The target is a bacterial phosphoribosylglycinamide formyltransferase.

Target sequence: MEGSHKTISSAAGLALLHQVRDVCRELPESVEKVDGFGHTTFRVGDKPFVFMGEQADGVSISVKADKETQAFLLEKGPYTRTPYIGQHGWVSVSPPEGVPWEELRELIVEGYGRTAPKRLLKKLLDGGKLSSEGQG

Starting nanobody, numbered sequentially along the chain: QVQLVESGGGLVQPGGSLRLSCAASGRALWAGIMNWVRQPPGKGLEWVSGIFKRSGNTTYADSVEGRFTIIRDNDKKMVYLQMTSLKTEDTAVYYCARTGRDMGIIRYEGQGTQVTVSS

A model of the two together, with the target as the first chain:
């Protein structure tokens, strides 16, 4: 299904995709891959933790959460339950206008944290630079 | 904006136990990853343990695996480090720290709490 209508091509969609790519570059062994339905996916250990796609009404992003987080996000809005896999705690927003990037970023990192083996979580954290908080 | 206050340090003998506490205050948003880091005498800071806010997944430095347990209570905005089987090498100032917006940076804010393991 090359050339699927889910290919991200709008200016807003590409801007979001670049932000997601920037976060995922910091996540050990994260891999970007287009799936059989044309979604842009981000995976670790060949398991997805983010899906993105675009249709006529704009870009969508889906993130792996847990049922407790899902319940909170559904109540707060504007998230909805991801079709077919929402029973596994996934949430979607389409379009993601009005959701602060920092919120999405945190959900992506948490999704990675749920999906990656502990070896990679340790690599992420042990490899971090330590800085005193002097500038708020 | 975030103020992290460590407590619970002290002087213990090798093989002893301590539980460190970290309280967040102010208008901090408790999101992301919280960590314990430590600074041994005359050495740089080193990472000890981390815990994810929502999943609760934990990870530990090899030197403390099996002896230390990180615990997070999101409702009380508290993080704890339960330390057992303490060794002289664990002597350090311990800091509570959060992973920042840049995943490559772990930020600490408090004065830390001194742990001294000595016979």
């Amino acid at each position: 299904m090359e050339g699927s209508h889910k290919t991200i091509s709008s200016a807003a969609g590409l801007a979001l995709l670049h932000q997601v790519r920037d976060v995922c570059r910091e996540l050990p062994e994260s891999v970007e891959k287009v799936d059989g339905f044309g979604h842009t996916t981000f995976r670790v250990g060949d398991k997805p933790f983010v899906f993105m796609g675009e249709q006529a009404d704009g870009v969508s992003i889906s993130v792996k959460a847990d049922k407790e987080t899902q319940a909170f996000l559904l109540e707060k809005g504007p998230y909805t339950r991801t079709p077919y896999i929402g029973q596994h705690g996934w949430v979607s927003v389409s379009p993601p206008e009005g959701v602060p990037w920092e919120e999405l970023r945190e959900l992506i990192v948490e999704g990675y944290g749920r999906t990656a083996p502990k070896r990679l979580l340790k690599k992420l954290l042990d490899g971090g630079k330590l800085s005193s908080e002097g500038q708020g | 904006q975030v103020q992290l206050v460590e407590s619970g340090g002290g002087l213990v003998q090798p093989g002893g136990s301590l539980r460190l506490s970290c309280a967040a205050s102010g208008r901090a948003l408790w999101a992301g990853i919280m960590n314990w880091v430590r600074q041994p005498p005359g050495k740089g800071l080193e990472w000890v343990s981390g815990i994810f806010k929502r999943s609760g997944n934990t990870t530990y430095a090899d030197s403390v695996e099996g002896r230390f347990t990180i615990i997070r209570d999101n409702d009380k905005k508290m993080v704890y480090l339960q330390m057992t089987s303490l060794k002289t090498e664990d002597t350090a100032v311990y800091y509570c720290a959060r992973t920042g917006r840049d995943m490559g940076i772990i930020r600490y804010e408090g004065q830390g709490t001194q742990v001294t393991v000595s016979s």

All structures and outcomes here come from computational prediction, not from measurement.

Round 1 tries T59M, which is predicted to weaken binding. The nanobody's Thr59, just past CDR2, rests against Leu121 and Lys122 on a target helix. With methionine there, the complex cannot be modelled reliably, perhaps because the longer side chain lacks room. The starting design remains the template, the best design so far and the one each round edits.

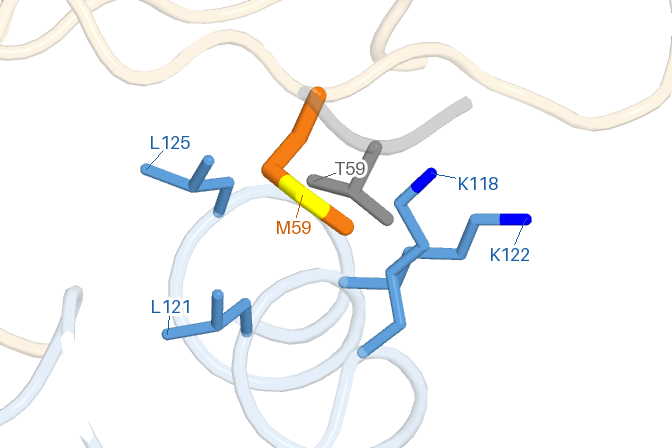
T59M, with the old side chain in gray, the new one in orange, and target residues Lys118, Leu121, Lys122 and Leu125 in blue. Only one of the repeated predictions is pictured each time, with dashes for its possible hydrogen bonds; the discussion ignores those that don't recur across predictions.

In round 2, R54L improves predicted binding. Arg54 in CDR2 lies against the target's Thr69 and Glu110. Leucine gives up Thr69 but keeps both the packing and the backbone hydrogen bond to Glu110. A compact nonpolar side chain apparently does the useful work here without arginine's charge or flexibility. This variant becomes the template.

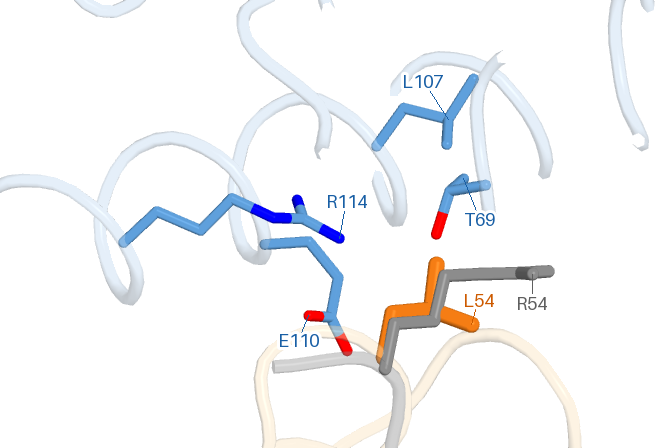
R54L beside target residues Thr69, Leu107, Glu110 and Arg114.

S55Y, in round 3, is predicted to weaken binding sharply. The binder's Ser55 makes a backbone hydrogen bond to the target's Glu110 and nestles against Arg114. The tyrosine variant finds no convincing placement, suggesting that this turn of CDR2 cannot house a ring.

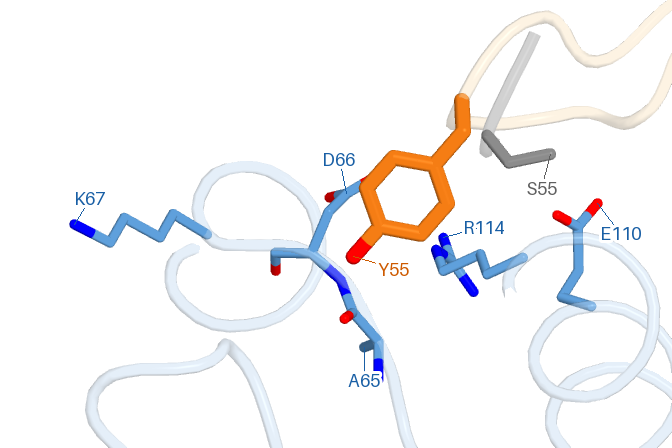
S55Y laid onto the template's pose, near target residues Asp66, Lys67, Glu110 and Arg114.

Round 4 combines I33L+F52M+N57T, and predicted binding is greatly reduced. In the template, Ile33 touches the target's Leu125, Phe52 covers Val109, Glu110, Gly113 and Leu121, and Asn57 hydrogen-bonds to the Gly113 backbone and touches Leu121. The new complex is too uncertain to read. Losing the broad aromatic face may matter, but the substitutions cannot be judged separately.

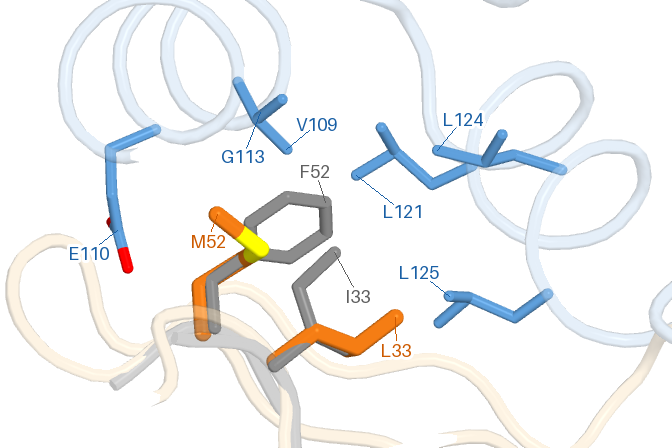
F52M and I33L laid onto the template's pose, with target residues including Val109, Gly113, Leu121 and Leu125.

With M103R in round 5, predicted binding falls steeply. Met103 in CDR3 sits among the target's Glu26, Val109 and Leu124, with a backbone hydrogen bond to Glu26. Arginine yields no trustworthy complex. Despite the nearby acid, this largely nonpolar site probably makes a charge costly to bury.

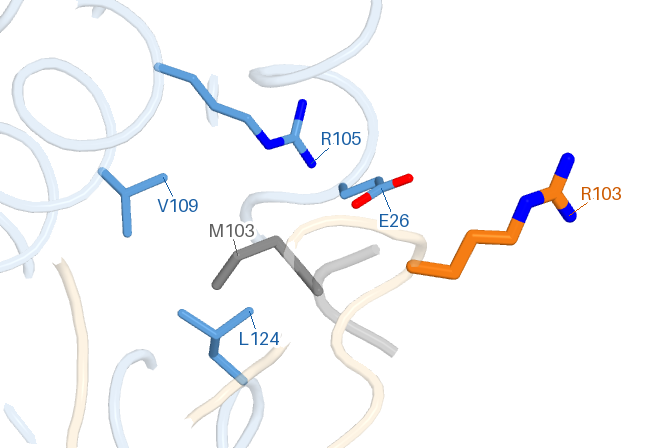
M103R laid onto the template's pose, among target residues Glu26, Arg105, Val109 and Leu124.

Round 6 tests G104W, which is predicted to weaken binding severely. The binder's Gly104 pairs backbone to backbone with Lys129 on a target strand, and with tryptophan the docking becomes uncertain. That close approach may depend on glycine's small size or its backbone flexibility.

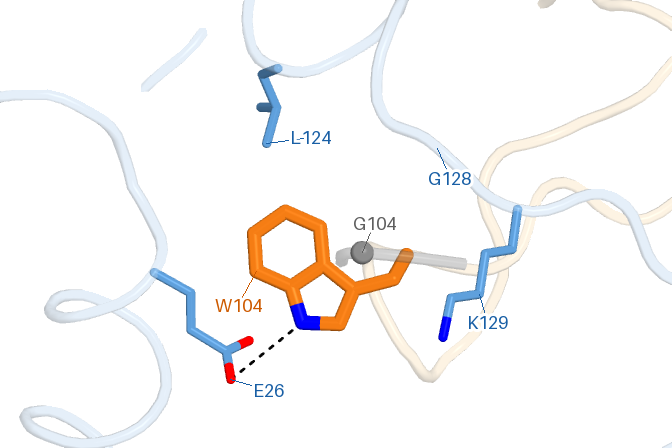
G104W with target residues Glu26, Leu124, Gly128 and Lys129.

N35W follows in round 7 and greatly reduces predicted binding. Asn35, at the edge of CDR1, only grazes the target's Leu125, and the tryptophan variant has no dependable fit. So faint a contact does not explain the loss, though the large ring might crowd neighboring binder residues.

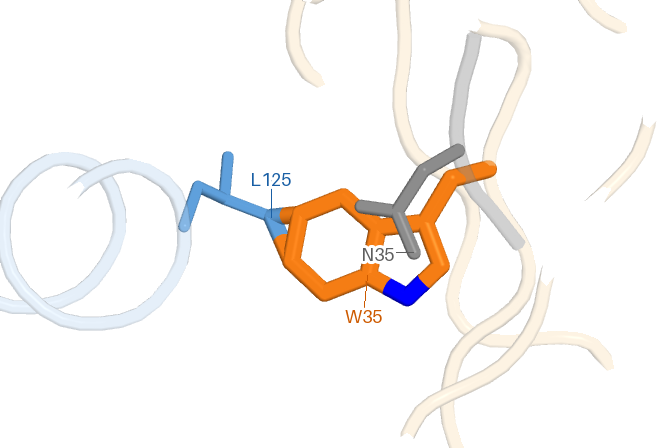
N35W next to the target's Leu125.

Round 8 brings L54I+R101G+I106L, and predicted binding is much weaker. The template's Leu54 meets the target's Glu110, while Arg101 forms a salt bridge with Glu102 and a backbone hydrogen bond to Arg105. The binder's Ile106 pairs with the backbone of Lys129 and Ser131 and leans on Leu130. No reliable arrangement emerges afterward. Glycine removes a charge and may loosen CDR3, but either of the other substitutions could contribute.

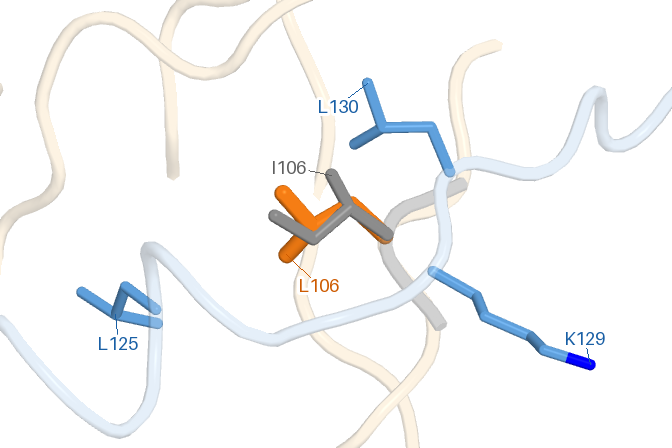
I106L against target residues Leu125, Lys129 and Leu130.

In round 9, M103L is predicted to strengthen binding. Leucine keeps methionine's backbone hydrogen bond to the target's Glu26 and its contacts with Glu26, Val109 and Leu124, and also reaches Leu27. A branched, less flexible hydrophobe may fill this site between helices more neatly. Leu103 enters the template.

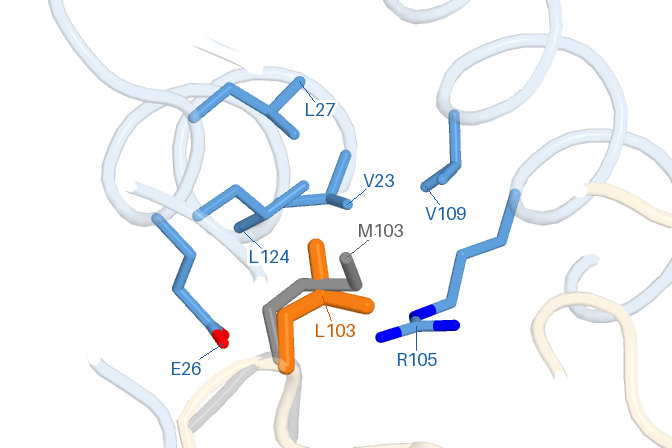
M103L among target residues Val23, Glu26, Leu27, Arg105, Val109 and Leu124.

Round 10 makes the substitution L103N, and predicted binding drops sharply. Leu103 fits against the target's Glu26, Leu27, Val109 and Leu124, whereas asparagine leaves the complex unresolved. The two side chains have similar shapes, so polarity is the likely problem, in line with the arginine result.

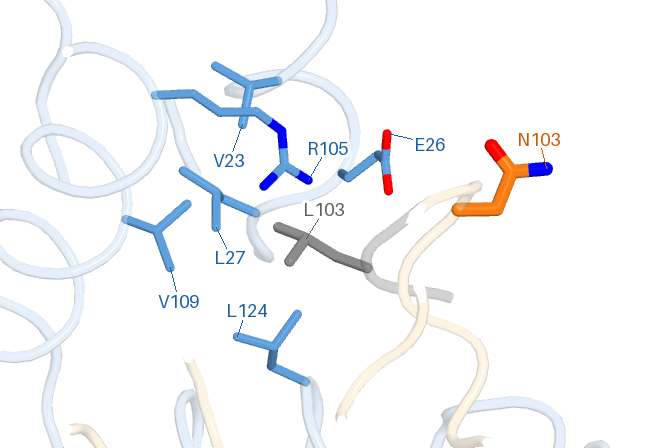
L103N laid onto the template's pose, with target residues including Glu26, Leu27, Val109 and Leu124.

With N57V in round 11, predicted binding is improved. The binder's Asn57 hydrogen-bonds to the backbone of the target's Gly113, and valine instead settles against that residue. A glycine leaves a shallow patch on a helix, which may suit a small hydrophobe. Elsewhere, the binder's Ser55 gains a hydrogen bond to Glu110 and its Leu103 loses touch with Leu124, so the effect may not be purely local. Val57 is carried forward.

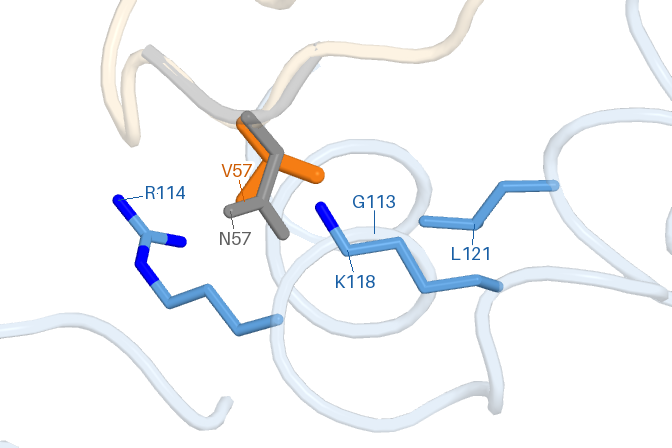
N57V near target residues Gly113, Arg114, Lys118 and Leu121.

Round 12 tries V57Y+R101N+D102E, which is predicted to weaken binding greatly. It replaces the valine on the target's Gly113 with a bulky ring, removes the arginine paired with the target's Glu102, and lengthens an acidic side chain already close to Glu26. Each is a plausible liability, but with no credible model of the complex, none can be singled out.

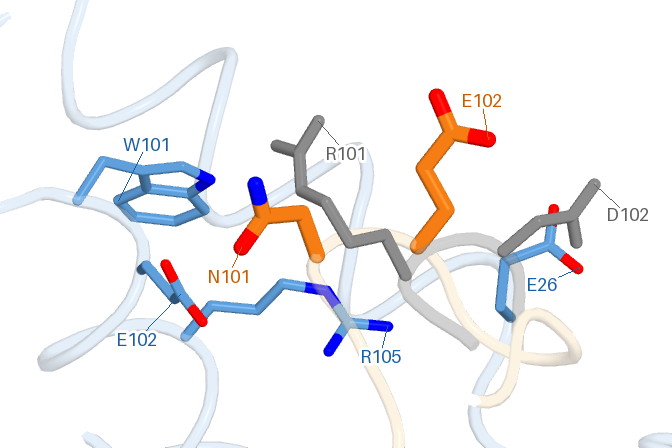
R101N and D102E facing target residues Glu26, Trp101, Glu102 and Arg105.

I106M, in round 13, leaves predicted binding essentially unchanged. Like isoleucine, methionine pairs with the backbone of the target's Lys129 and Ser131 and touches Leu130. It adds a contact with Leu125, and the binder's Arg101 no longer sits close to the like charge of Arg105. Neither brings a clear benefit, perhaps because the backbone pairing matters most. The template keeps Ile106.

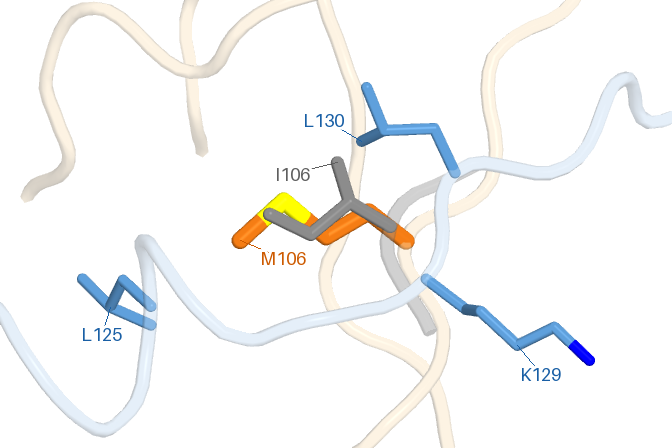
I106M alongside target residues Leu125, Lys129 and Leu130.

Round 14 introduces S55Y+R98Y+R101Y, and predicted binding is far weaker. In the template, Ser55 hydrogen-bonds to the target's Glu110, Arg98 just brushes Glu133, and Arg101 pairs with Glu102. The variant cannot be placed with confidence. S55Y was very damaging alone and may be enough to explain this, leaving the other tyrosines' effects unknown.

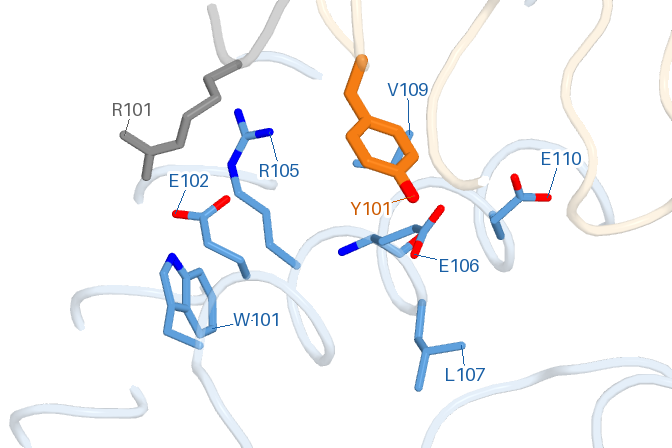
R101Y laid onto the template's pose, near target residues including Trp101, Glu102, Arg105 and Glu106.

For R107K in round 15, predicted binding stays about the same. Arg107 in CDR3 forms a salt bridge with the target's Glu133. Lysine instead lies along Gly134 and Gln135, hydrogen-bonding to the latter's backbone. The binder's Tyr108 loses its backbone bond to Glu133, while Leu103 regains Leu124. These trades seem to cancel, and the substitution is not kept.

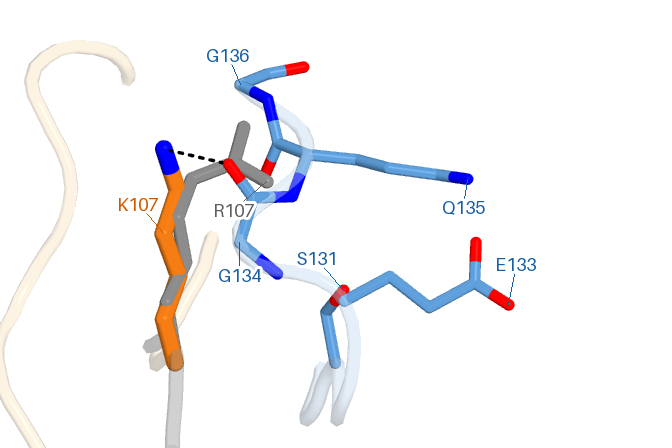
R107K with target residues Ser131, Glu133, Gly134, Gln135 and Gly136.

Round 16 combines G32I+K53R+R107E and is predicted to strengthen binding. Gly32 in CDR1 hardly reaches the target, whereas isoleucine rests on its Glu106 and Val109. Arg53 keeps lysine's backbone hydrogen bond to Glu110 and adds a salt bridge to Glu106, which the binder's Leu54 now touches too. Glu107 still contacts the target's Glu133, but the salt bridge gives way to neighboring negative charges. Gains along the helix may outweigh that cost, though no substitution is tested alone. All three join the template.

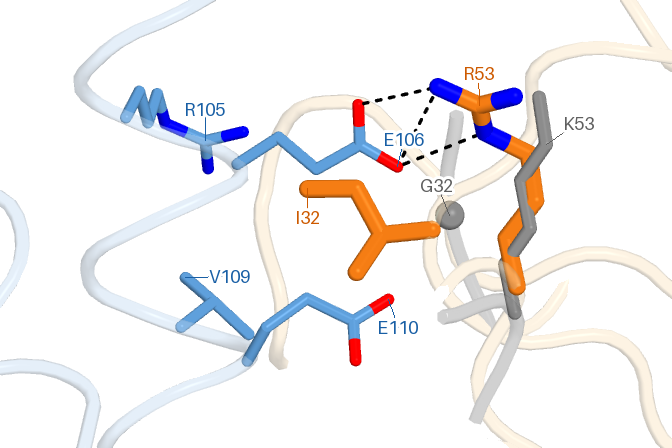
G32I and K53R against target residues Arg105, Glu106, Val109 and Glu110.

In round 17, S55R greatly reduces predicted binding. The binder's Ser55 hydrogen-bonds to the target's Glu110 and touches Arg114, and arginine abandons these for a salt bridge with Glu68. The binder's Arg53 also gains a salt bridge to Glu110 but loses its backbone bond there. As with tyrosine, a large side chain seems to disturb the close fit of CDR2, and new charge pairs do not compensate.

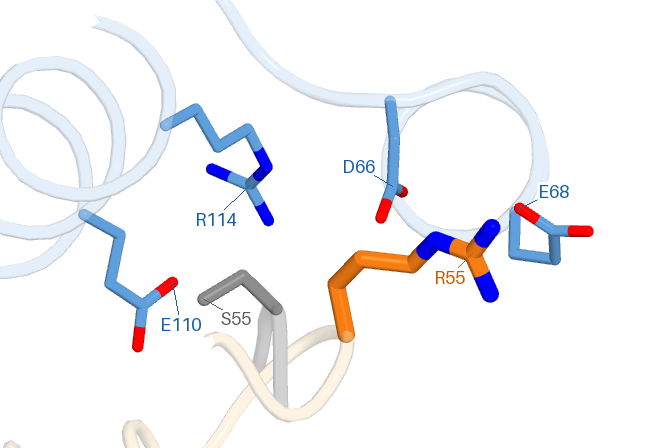
S55R among target residues Asp66, Glu68, Glu110 and Arg114.

Round 18 tests R53K+L103K+Y108L, and predicted binding falls heavily. The template's Arg53 pairs with the target's Glu106, Leu103 contacts Glu26 and Val109, and Tyr108 lies over Ser131 and Ser132 while bonding to the backbone of Ser131 and Glu133. The variant has no well-defined binding mode. Lysine at 103 fits the pattern of polar residues faring badly there, but the other substitutions may share the blame.

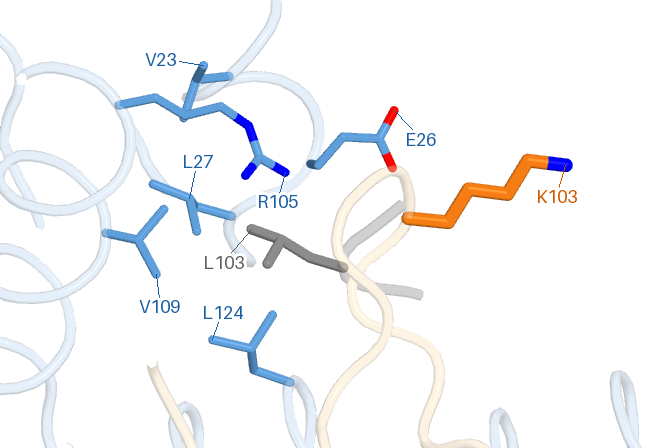
L103K with target residues including Glu26, Leu27, Val109 and Leu124.

The best design overall is the template from round 16, carrying G32I+K53R+R54L+N57V+M103L+R107E. Its predicted binding is far better than the starting design's, and its interface is modelled with confidence.

Final sequence: QVQLVESGGGLVQPGGSLRLSCAASGRALWAIIMNWVRQPPGKGLEWVSGIFRLSGVTTYADSVEGRFTIIRDNDKKMVYLQMTSLKTEDTAVYYCARTGRDLGIIEYEGQGTQVTVSS

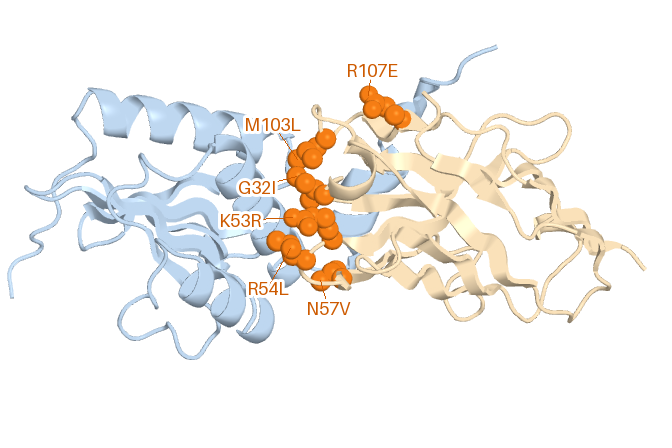
The whole final complex, with the target in pale blue, the binder in pale orange, and side chains that differ from the start as orange spheres.

Along the target helix bearing Glu106, Val109, Glu110 and Gly113, the predictions favor close nonpolar packing supported by hydrogen bonds. On the binder, that means leucine at 54, valine at 57, and a small serine at 55 to bond with Glu110. Ile32, Phe52 and Arg53 add packing and a salt bridge, although they were only ever changed alongside other residues.

In CDR3, the predictions favor a hydrophobe at 103, with leucine ahead of methionine, and backbone pairing from positions 104, 106 and 108 to the target's Lys129 through Glu133. Glycine suits 104, either isoleucine or methionine serves at 106, and the best design keeps Tyr108 and Arg101. A salt bridge from 107 appears dispensable. Outside this loop, the binder's Ile33, Leu45, Trp47 and Thr59 cover the target's Leu121, Leu125 and Leu130, while Asp62 and Glu65 pair with nearby target lysines.

The predictions argue against polar or charged side chains at binder position 103, bulky ones at 35, 55 and 104, and methionine at 59. They also favor keeping CDR2's hydrogen bonds to Glu110 over trading them for extra salt bridges.